Researcher: What is the target, and where does the binder sit on it?

Modeller: It is a dynein light chain from a fluke of the order Plagiorchiida, possibly just one domain of the protein. The binder, a nanobody, sits mainly against two helices and a neighboring loop. None of these binders has been made or assayed, so all structures and outcomes are predictions.

Researcher: The target sequence is: MTEGKPSVKSSDMPDDMREEVLKIAVDALKNSDVEKDIAGGLKESLDQKYGPNWHCVVGKHFGSKVSHEAGTFLFFYIGNRAFQVYKFG

The starting nanobody is: QVQLVESGGGLVQPGGSLRLSCAASGFTFSKAYFNWYRQVPGQGLEWVTSIGRKGSTLYADSVKGRFTVSRDNPKSTVSLQMNSLKPEDTGVYYCMALLLTSTITEHWGQGTQVTVSS

Folding the sequences together gives this model.
Amino acid sequence: MTEGKPSVKSSDMPDDMREEVLKIAVDALKNSDVEKDIAGGLKESLDQKYGPNWHCVVGKHFGSKVSHEAGTFLFFYIGNRAFQVYKFG
Amino acid sequence: QVQLVESGGGLVQPGGSLRLSCAASGFTFSKAYFNWYRQVPGQGLEWVTSIGRKGSTLYADSVKGRFTVSRDNPKSTVSLQMNSLKPEDTGVYYCMALLLTSTITEHWGQGTQVTVSS
Repeated sequence: MTEGKPSVKSSDMPDDMREEVLKIAVDALKNSDVEKDIAGGLKESLDQKYGPNWHCVVGKHFGSKVSHEAGTFLFFYIGNRAFQVYKFG
Repeated sequence: QVQLVESGGGLVQPGGSLRLSCAASGFTFSKAYFNWYRQVPGQGLEWVTSIGRKGSTLYADSVKGRFTVSRDNPKSTVSLQMNSLKPEDTGVYYCMALLLTSTITEHWGQGTQVTVSS
């Protein structure tokens, strides 16, 4: 199956952190089709690994504008779903 | 049996420096995420910094530019270099390891006291 390969559109994350987040997101999609649950799982994993105040949005079509801590932003697609991840707070 | 032992705390004047160490044993060090937290008297536990398995770091805004976290996988040690210390940095500093085995577990050290006072 090829639908699970992430396509990064925008990021200021270090390469190793970015690769970890993408892997977590791919795994989250295996566990649920409900976008809220996917986002929740990804946020909880990041909070445990990298400290609190991570935010995740998962959906098919959205516009967004956010403030974020430097080095924590990642926007990517897996299949037809967009993922926005960042730390702020 | 997982163990984390913090050391390097002490009394220091404002503007001074300390280097904390967290010695880890009982697990595969290179596969763990590490965090430093601090307990400030009369306040809750505050996240200070994280270091990922491949060395990416994040810092709380209150310590950015003053603190540097590092890990030495061969020596199974995480270090926290604290420069330009302020009285607000006073607290008990804890090392936490997040292990991703068959279950996800947090392991905490006993803490080391840092006191910044004139």

Numbering runs sequentially along each chain, without an antibody scheme. How do the two meet?

Modeller: The nanobody's CDR2 lies along target D16, M17 and E20, and its CDR1 reaches target E20, K49 and Y50. Framework W47 covers target Y50, G51, P52 and K87, while CDR3 meets target Q48 and K49. Each candidate is built on and compared with the best design so far, the reference.

Researcher: Take the substitution T101E in CDR3. The threonine has no stable contact with the target.

Modeller: The candidate is predicted to bind more tightly and becomes the reference. The glutamate finds no lasting partner either, though binder Y33 now packs against target E20. Any benefit seems indirect.

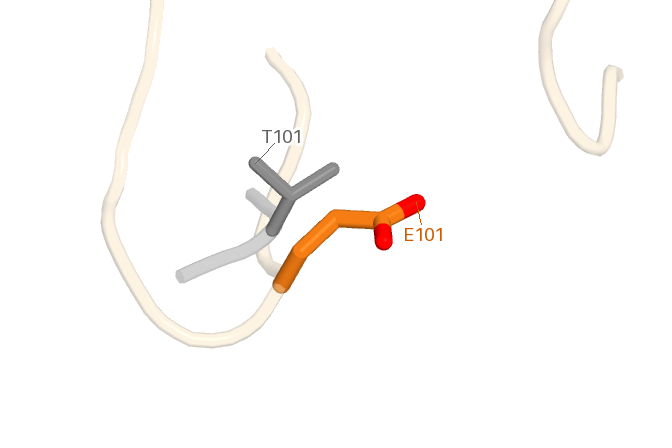
T101E, with no target residue near enough to draw; these close-ups show old side chains in gray, new ones in orange and target residues in blue. These views use one predicted model apiece and draw its polar contacts as dashes; the text follows the consensus of the predictions, so the two can differ.

Researcher: What about Y33F in CDR1? The tyrosine hydrogen-bonds to target E20 and packs against E20, K49 and Y50.

Modeller: The modelled interface deteriorates sharply, with no reliable placement for the nanobody, so the tyrosine stays. Phenylalanine lacks only the hydroxyl, which suggests that the bond to E20 matters.

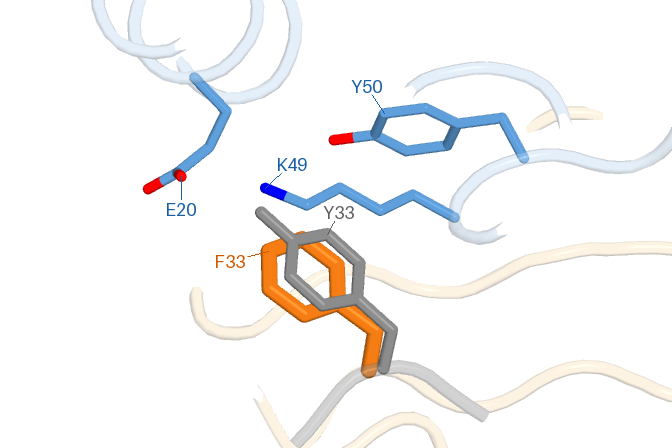
Y33F beside target E20, K49 and Y50.

Researcher: And S102K, at a CDR3 serine with no regular partner on the target?

Modeller: Predicted binding is essentially unchanged, and the reference stands. The lysine does not engage the target either, which probably explains the indifference.

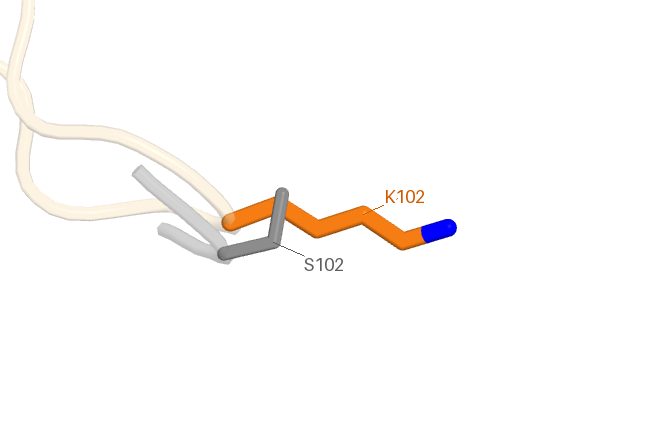
S102K, with no target residue in drawing range.

Researcher: Y33D replaces the tyrosine that bonds to target E20 and rests on K49 and Y50. How does it fare?

Modeller: It is strongly disfavored by the calculation and is dropped. No dependable binding arrangement emerges. Aspartate probably cannot fill the ring's space, and it would put a negative charge near E20.

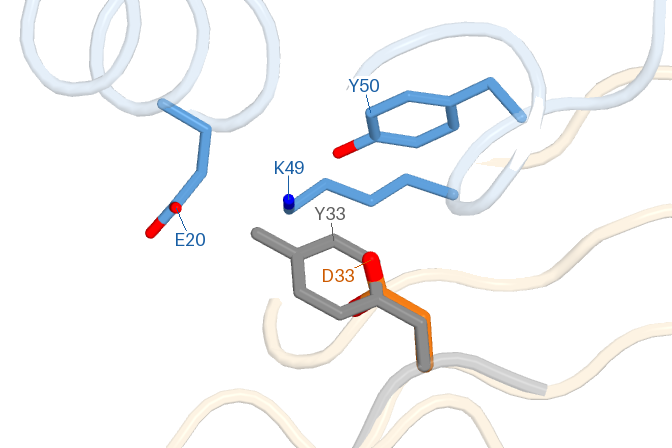
Y33D overlaid on the reference pose, with target E20, K49 and Y50.

Researcher: L98G changes a CDR3 leucine that packs against target Q48 and K49.

Modeller: That candidate is predicted to bind far more weakly, so the leucine remains. The position of the nanobody becomes uncertain. Glycine likely leaves a gap over the carbon chains of those two residues and may loosen the loop.

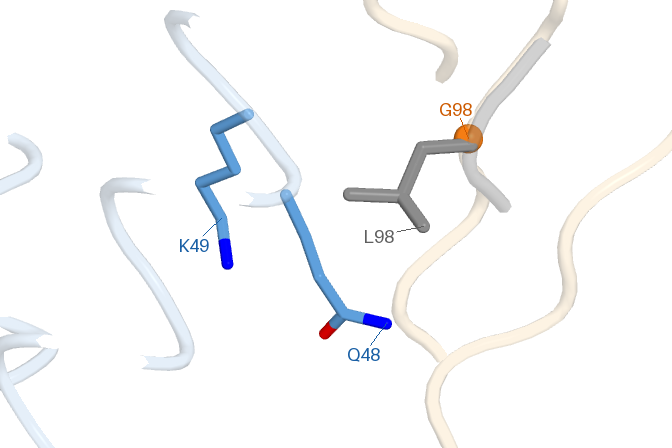
L98G overlaid on the reference pose, with target Q48 and K49.

Researcher: What does K31D do? This CDR1 lysine makes no persistent target contact.

Modeller: It is computed to be favorable and is carried forward. The aspartate also stays clear of the target, and binder Y33 stops packing against target E20. The contacts do not explain the gain.

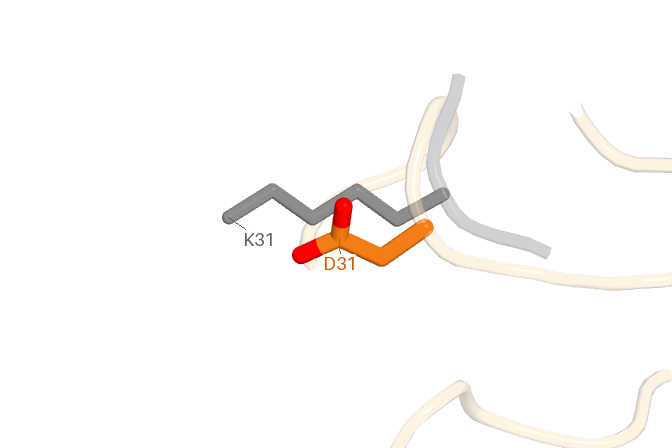
K31D, with no target residue close enough to show.

Researcher: Consider L100S, S102K and E106Q together in CDR3. Of the old residues, only E106 has a stable contact, a hydrogen bond to target Q48.

Modeller: The modelled interface improves, and all three enter the reference. Binder Q106 keeps that bond, S100 grazes target K49, and K102 sits near the like-charged target K30. The backbones of binder E101 and T103 now hydrogen-bond to target K49, and binder I104 gains packing on target E44. The loop may be seated better, but no single substitution can take the credit.

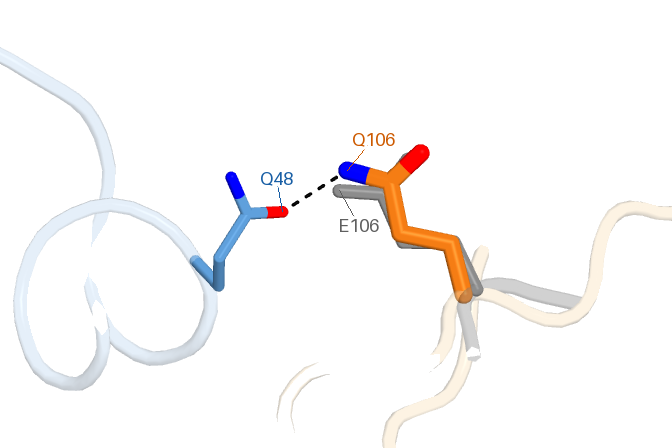
E106Q beside target Q48.

Researcher: What of S50Y, S56L and L98P? Binder S50 packs against target Y50 and bonds to the G51 backbone. Binder S56 bonds to target D16 and touches M17, and binder L98 covers target Q48 and K49.

Modeller: The combination is computed to be highly unfavorable and is set aside. It has no trustworthy pose. Larger residues may crowd the serine sites and proline may distort CDR3, but these effects cannot be separated.

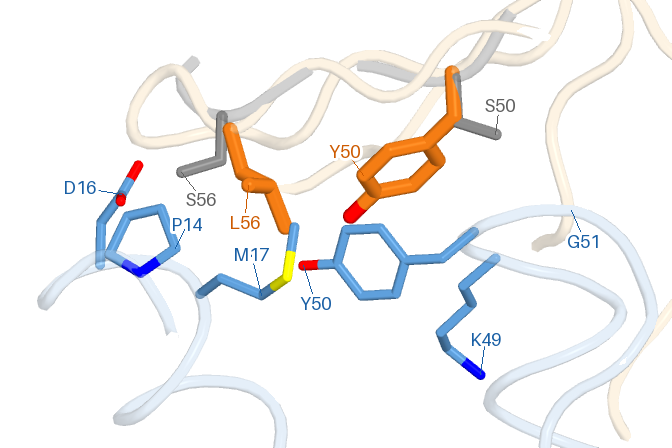
S56L and S50Y overlaid on the reference pose, with target D16, M17, Y50 and G51 among the residues drawn.

Researcher: Another candidate combines S50G, G55A and I104V. Binder S50 meets target Y50 and G51, binder G55 brushes target D16, and binder I104 packs against target E44, S45 and Q48.

Modeller: Predicted binding is much weaker, and the reference holds. Binder G50 and A55 have no lasting contacts, V104 only skims target Q48, and T103 loses its bond to target K49. Binder E101 gains a salt bridge to target K23, and binder L58 packs on target W54, but these apparently cannot offset the losses.

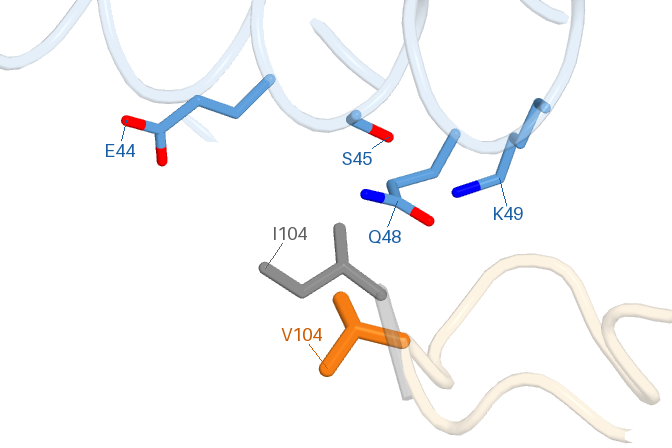
I104V with target E44, S45, Q48 and K49.

Researcher: How about Y33D, E101L and I104R? Binder Y33 meets target E20, K49 and Y50, the binder E101 backbone bonds to target K49, and binder I104 lies on target E44, S45 and Q48.

Modeller: The calculation strongly disfavors the set, and it is not kept. There are new contacts: binder D33 forms a salt bridge with target K49, L101 packs on target I24, S45 and K49, and R104 pairs with target E44 and bonds to G41 and S45. But position 33 no longer reaches target E20 or Y50, and binder R53 loses its salt bridge to E20. Y33D is the likely culprit, given its effect alone, so added contacts may not make up for displaced ones.

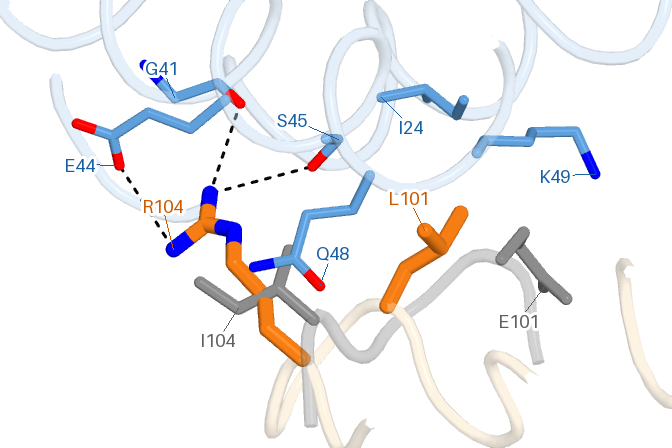
I104R and E101L with target I24, G41, E44, S45, Q48 and K49.

Researcher: And Y33L alone, in place of the tyrosine that bonds to target E20 and packs on K49 and Y50?

Modeller: It is predicted to bind more weakly, so the tyrosine is retained. Leucine preserves the packing but not the bond, and binder N35 and S50 lose their bonds to the target backbone. All three replacements suggest that this site wants bulk together with a hydrogen-bond donor. The contacts do not show why leucine costs less than phenylalanine did on an earlier reference.

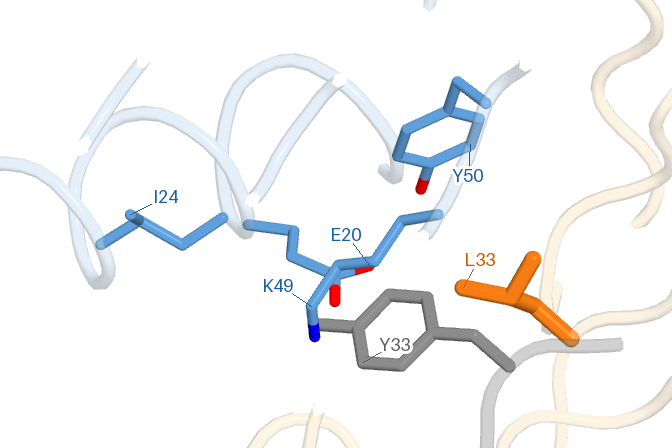
Y33L with target E20, I24, K49 and Y50.

Researcher: Now R53E, G55P and L98D. Binder R53 pairs with target E20, close to the like-charged K23. Binder G55 brushes target D16, and binder L98 covers target Q48 and K49.

Modeller: The modelled interface deteriorates severely, and none is adopted. No convincing pose is found. Glutamate could repel target E20, proline could strain CDR2, and aspartate gives up nonpolar packing, so any of them might contribute.

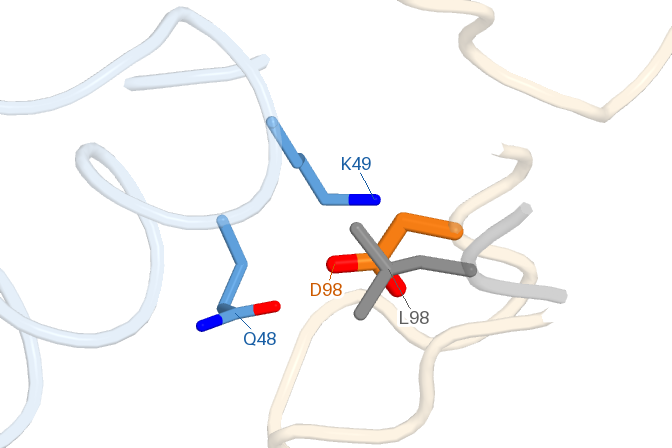
L98D beside target Q48 and K49.

Researcher: What happens with S50W, K54N and S56N in CDR2? Binder S50 meets target Y50 and G51, binder K54 rests on target D16, and binder S56 bonds to D16 and touches M17.

Modeller: These are computed to be very unfavorable and are discarded. The nanobody cannot be placed with confidence. Tryptophan may be too large for a serine's space, though it is not isolated here.

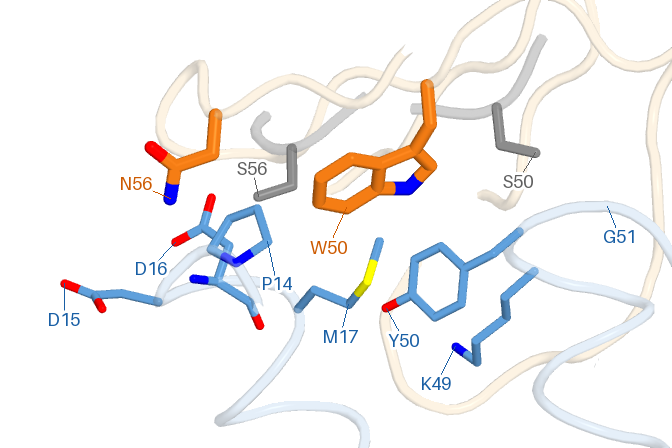
S50W and S56N, with target D16, M17, Y50 and G51 among the residues drawn.

Researcher: Also in CDR2 are G52R, R53P and S56R. Binder G52 just reaches target Y50, binder R53 pairs with target E20, and binder S56 meets target D16 and M17.

Modeller: The candidate is predicted to bind far more weakly, leaving the reference in place. Its pose is unresolved. Arginines might seem suited to this acidic patch, but they may lack room, and proline removes the existing salt bridge.

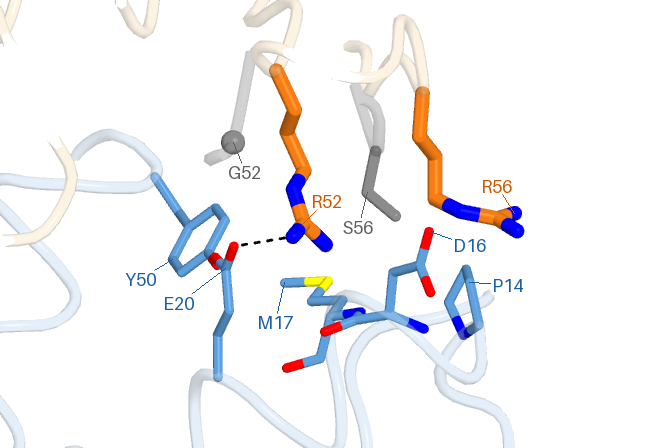
S56R and G52R with target P14, D16, M17, E20 and Y50.

Researcher: What about S56A by itself? The serine bonds to target D16 through both backbone and side chain, and packs on M17.

Modeller: It is disfavored by the calculation, and the serine stays. Alanine keeps the backbone bond and the packing but loses the side-chain bond, so the hydroxyl probably contributes. Binder L58 also loses target K87, and binder T103 loses its bond to target K49.

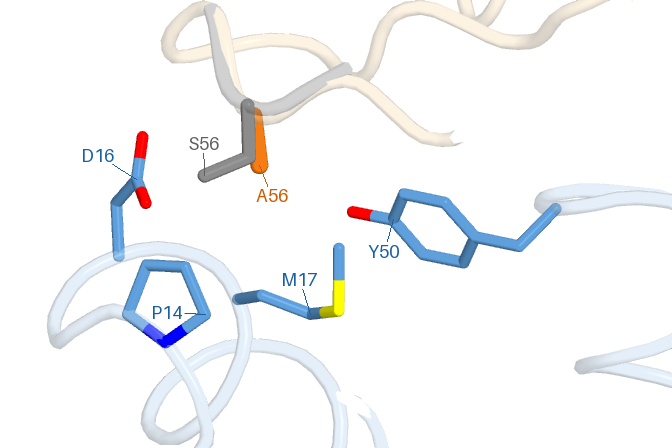
S56A with target P14, D16, M17 and Y50.

Researcher: Take L58I, S100V and K102R. Binder L58 packs on target M17, Y50 and K87, binder S100 grazes target K49, and binder K102 lies near target K30.

Modeller: The modelled interface deteriorates greatly, so the reference is unchanged. No reliable pose remains. Isoleucine and valine branch close to the backbone and may fit poorly, but the cause is uncertain.

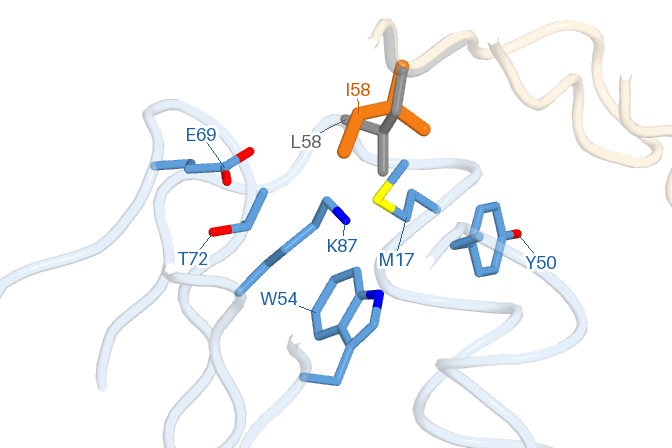
L58I overlaid on the reference pose, with target M17, Y50, W54, E69, T72 and K87.

Researcher: And E101I, K102S and T103D? The backbones of binder E101 and T103 bond to target K49, while binder K102 is near target K30.

Modeller: This candidate is predicted to bind more tightly and becomes the reference. Binder I101 keeps the backbone bond and packs against target K23 and I24. Binder S102 brushes target D27, D103 only skims target K49, and I104 loses its packing. Covering a nonpolar patch and removing a like-charge pairing plausibly outweigh the losses, though neither is isolated.

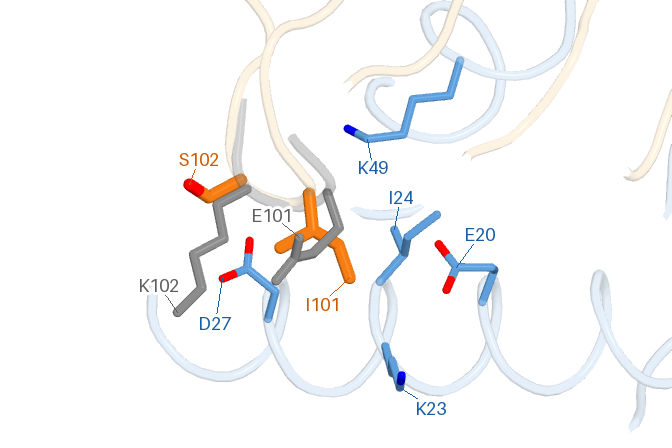
E101I and K102S with target E20, K23, I24, D27 and K49.

Researcher: What does D103R do, where the aspartate only skims target K49?

Modeller: Predicted binding stays about level, and the aspartate is kept. The arginine's backbone bonds to target K49, and binder I104 regains target E44. Since reversing the charge matters so little, this side chain probably contributes little directly.

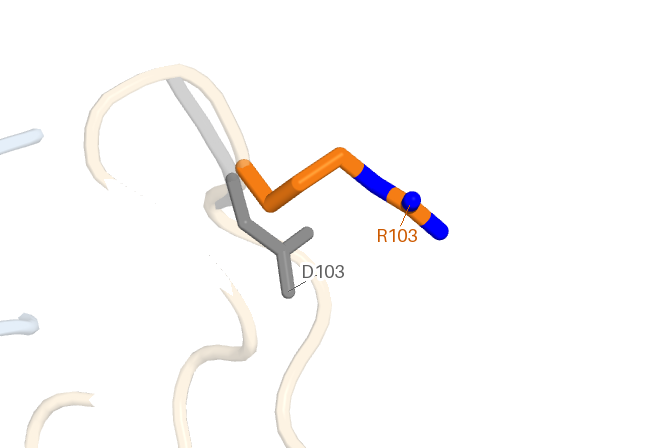
D103R, with no target residue near enough to draw.

Researcher: Which design comes out best overall?

Modeller: The one carrying K31D, L100S, T101I, T103D and E106Q relative to the start, with serine restored at 102. It is predicted to bind far more tightly than the starting nanobody, and its modelled interface is confident.

Its sequence is: QVQLVESGGGLVQPGGSLRLSCAASGFTFSDAYFNWYRQVPGQGLEWVTSIGRKGSTLYADSVKGRFTVSRDNPKSTVSLQMNSLKPEDTGVYYCMALLSISDITQHWGQGTQVTVSS

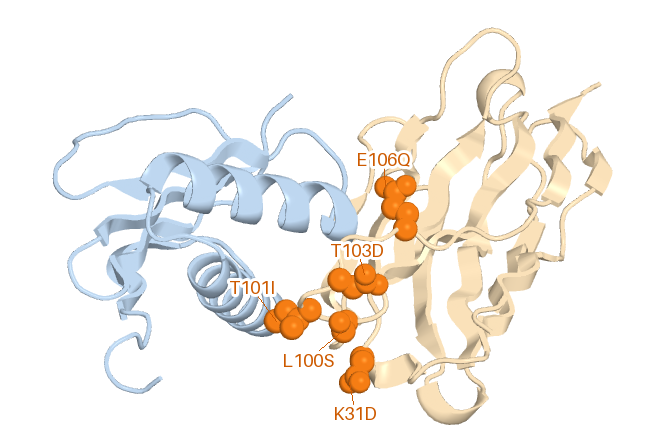
The final complex, with the target in pale blue, the binder in pale orange and side chains that differ from the start as orange spheres.

Researcher: So what does this target want from a binder?

Modeller: The predictions favor keeping the central contacts: tyrosine at binder 33 to bond to target E20 and cover K49 and Y50, leucine at 98 against target Q48 and K49, and serine at 56 beside target D16 and M17. Around them, the best design uses W47 and L58 for packing around target Y50 and K87, N35 and a small S50 for bonds to the target backbone, and R53 to pair with target E20. Their individual importance is less certain, since they change only in groups or not at all.

The room for predicted gains lies mostly in CDR3, where the favored combinations include a nonpolar residue at 101 over target K23 and I24, a small neutral one at 102, and glutamine at 106 bonding to target Q48. Aspartate at binder 31 is also favored, without a direct contact. The predictions argue against replacing Y33, stripping away the L98 side chain or the S56 hydroxyl, and combinations that put bulky residues or prolines into CDR2.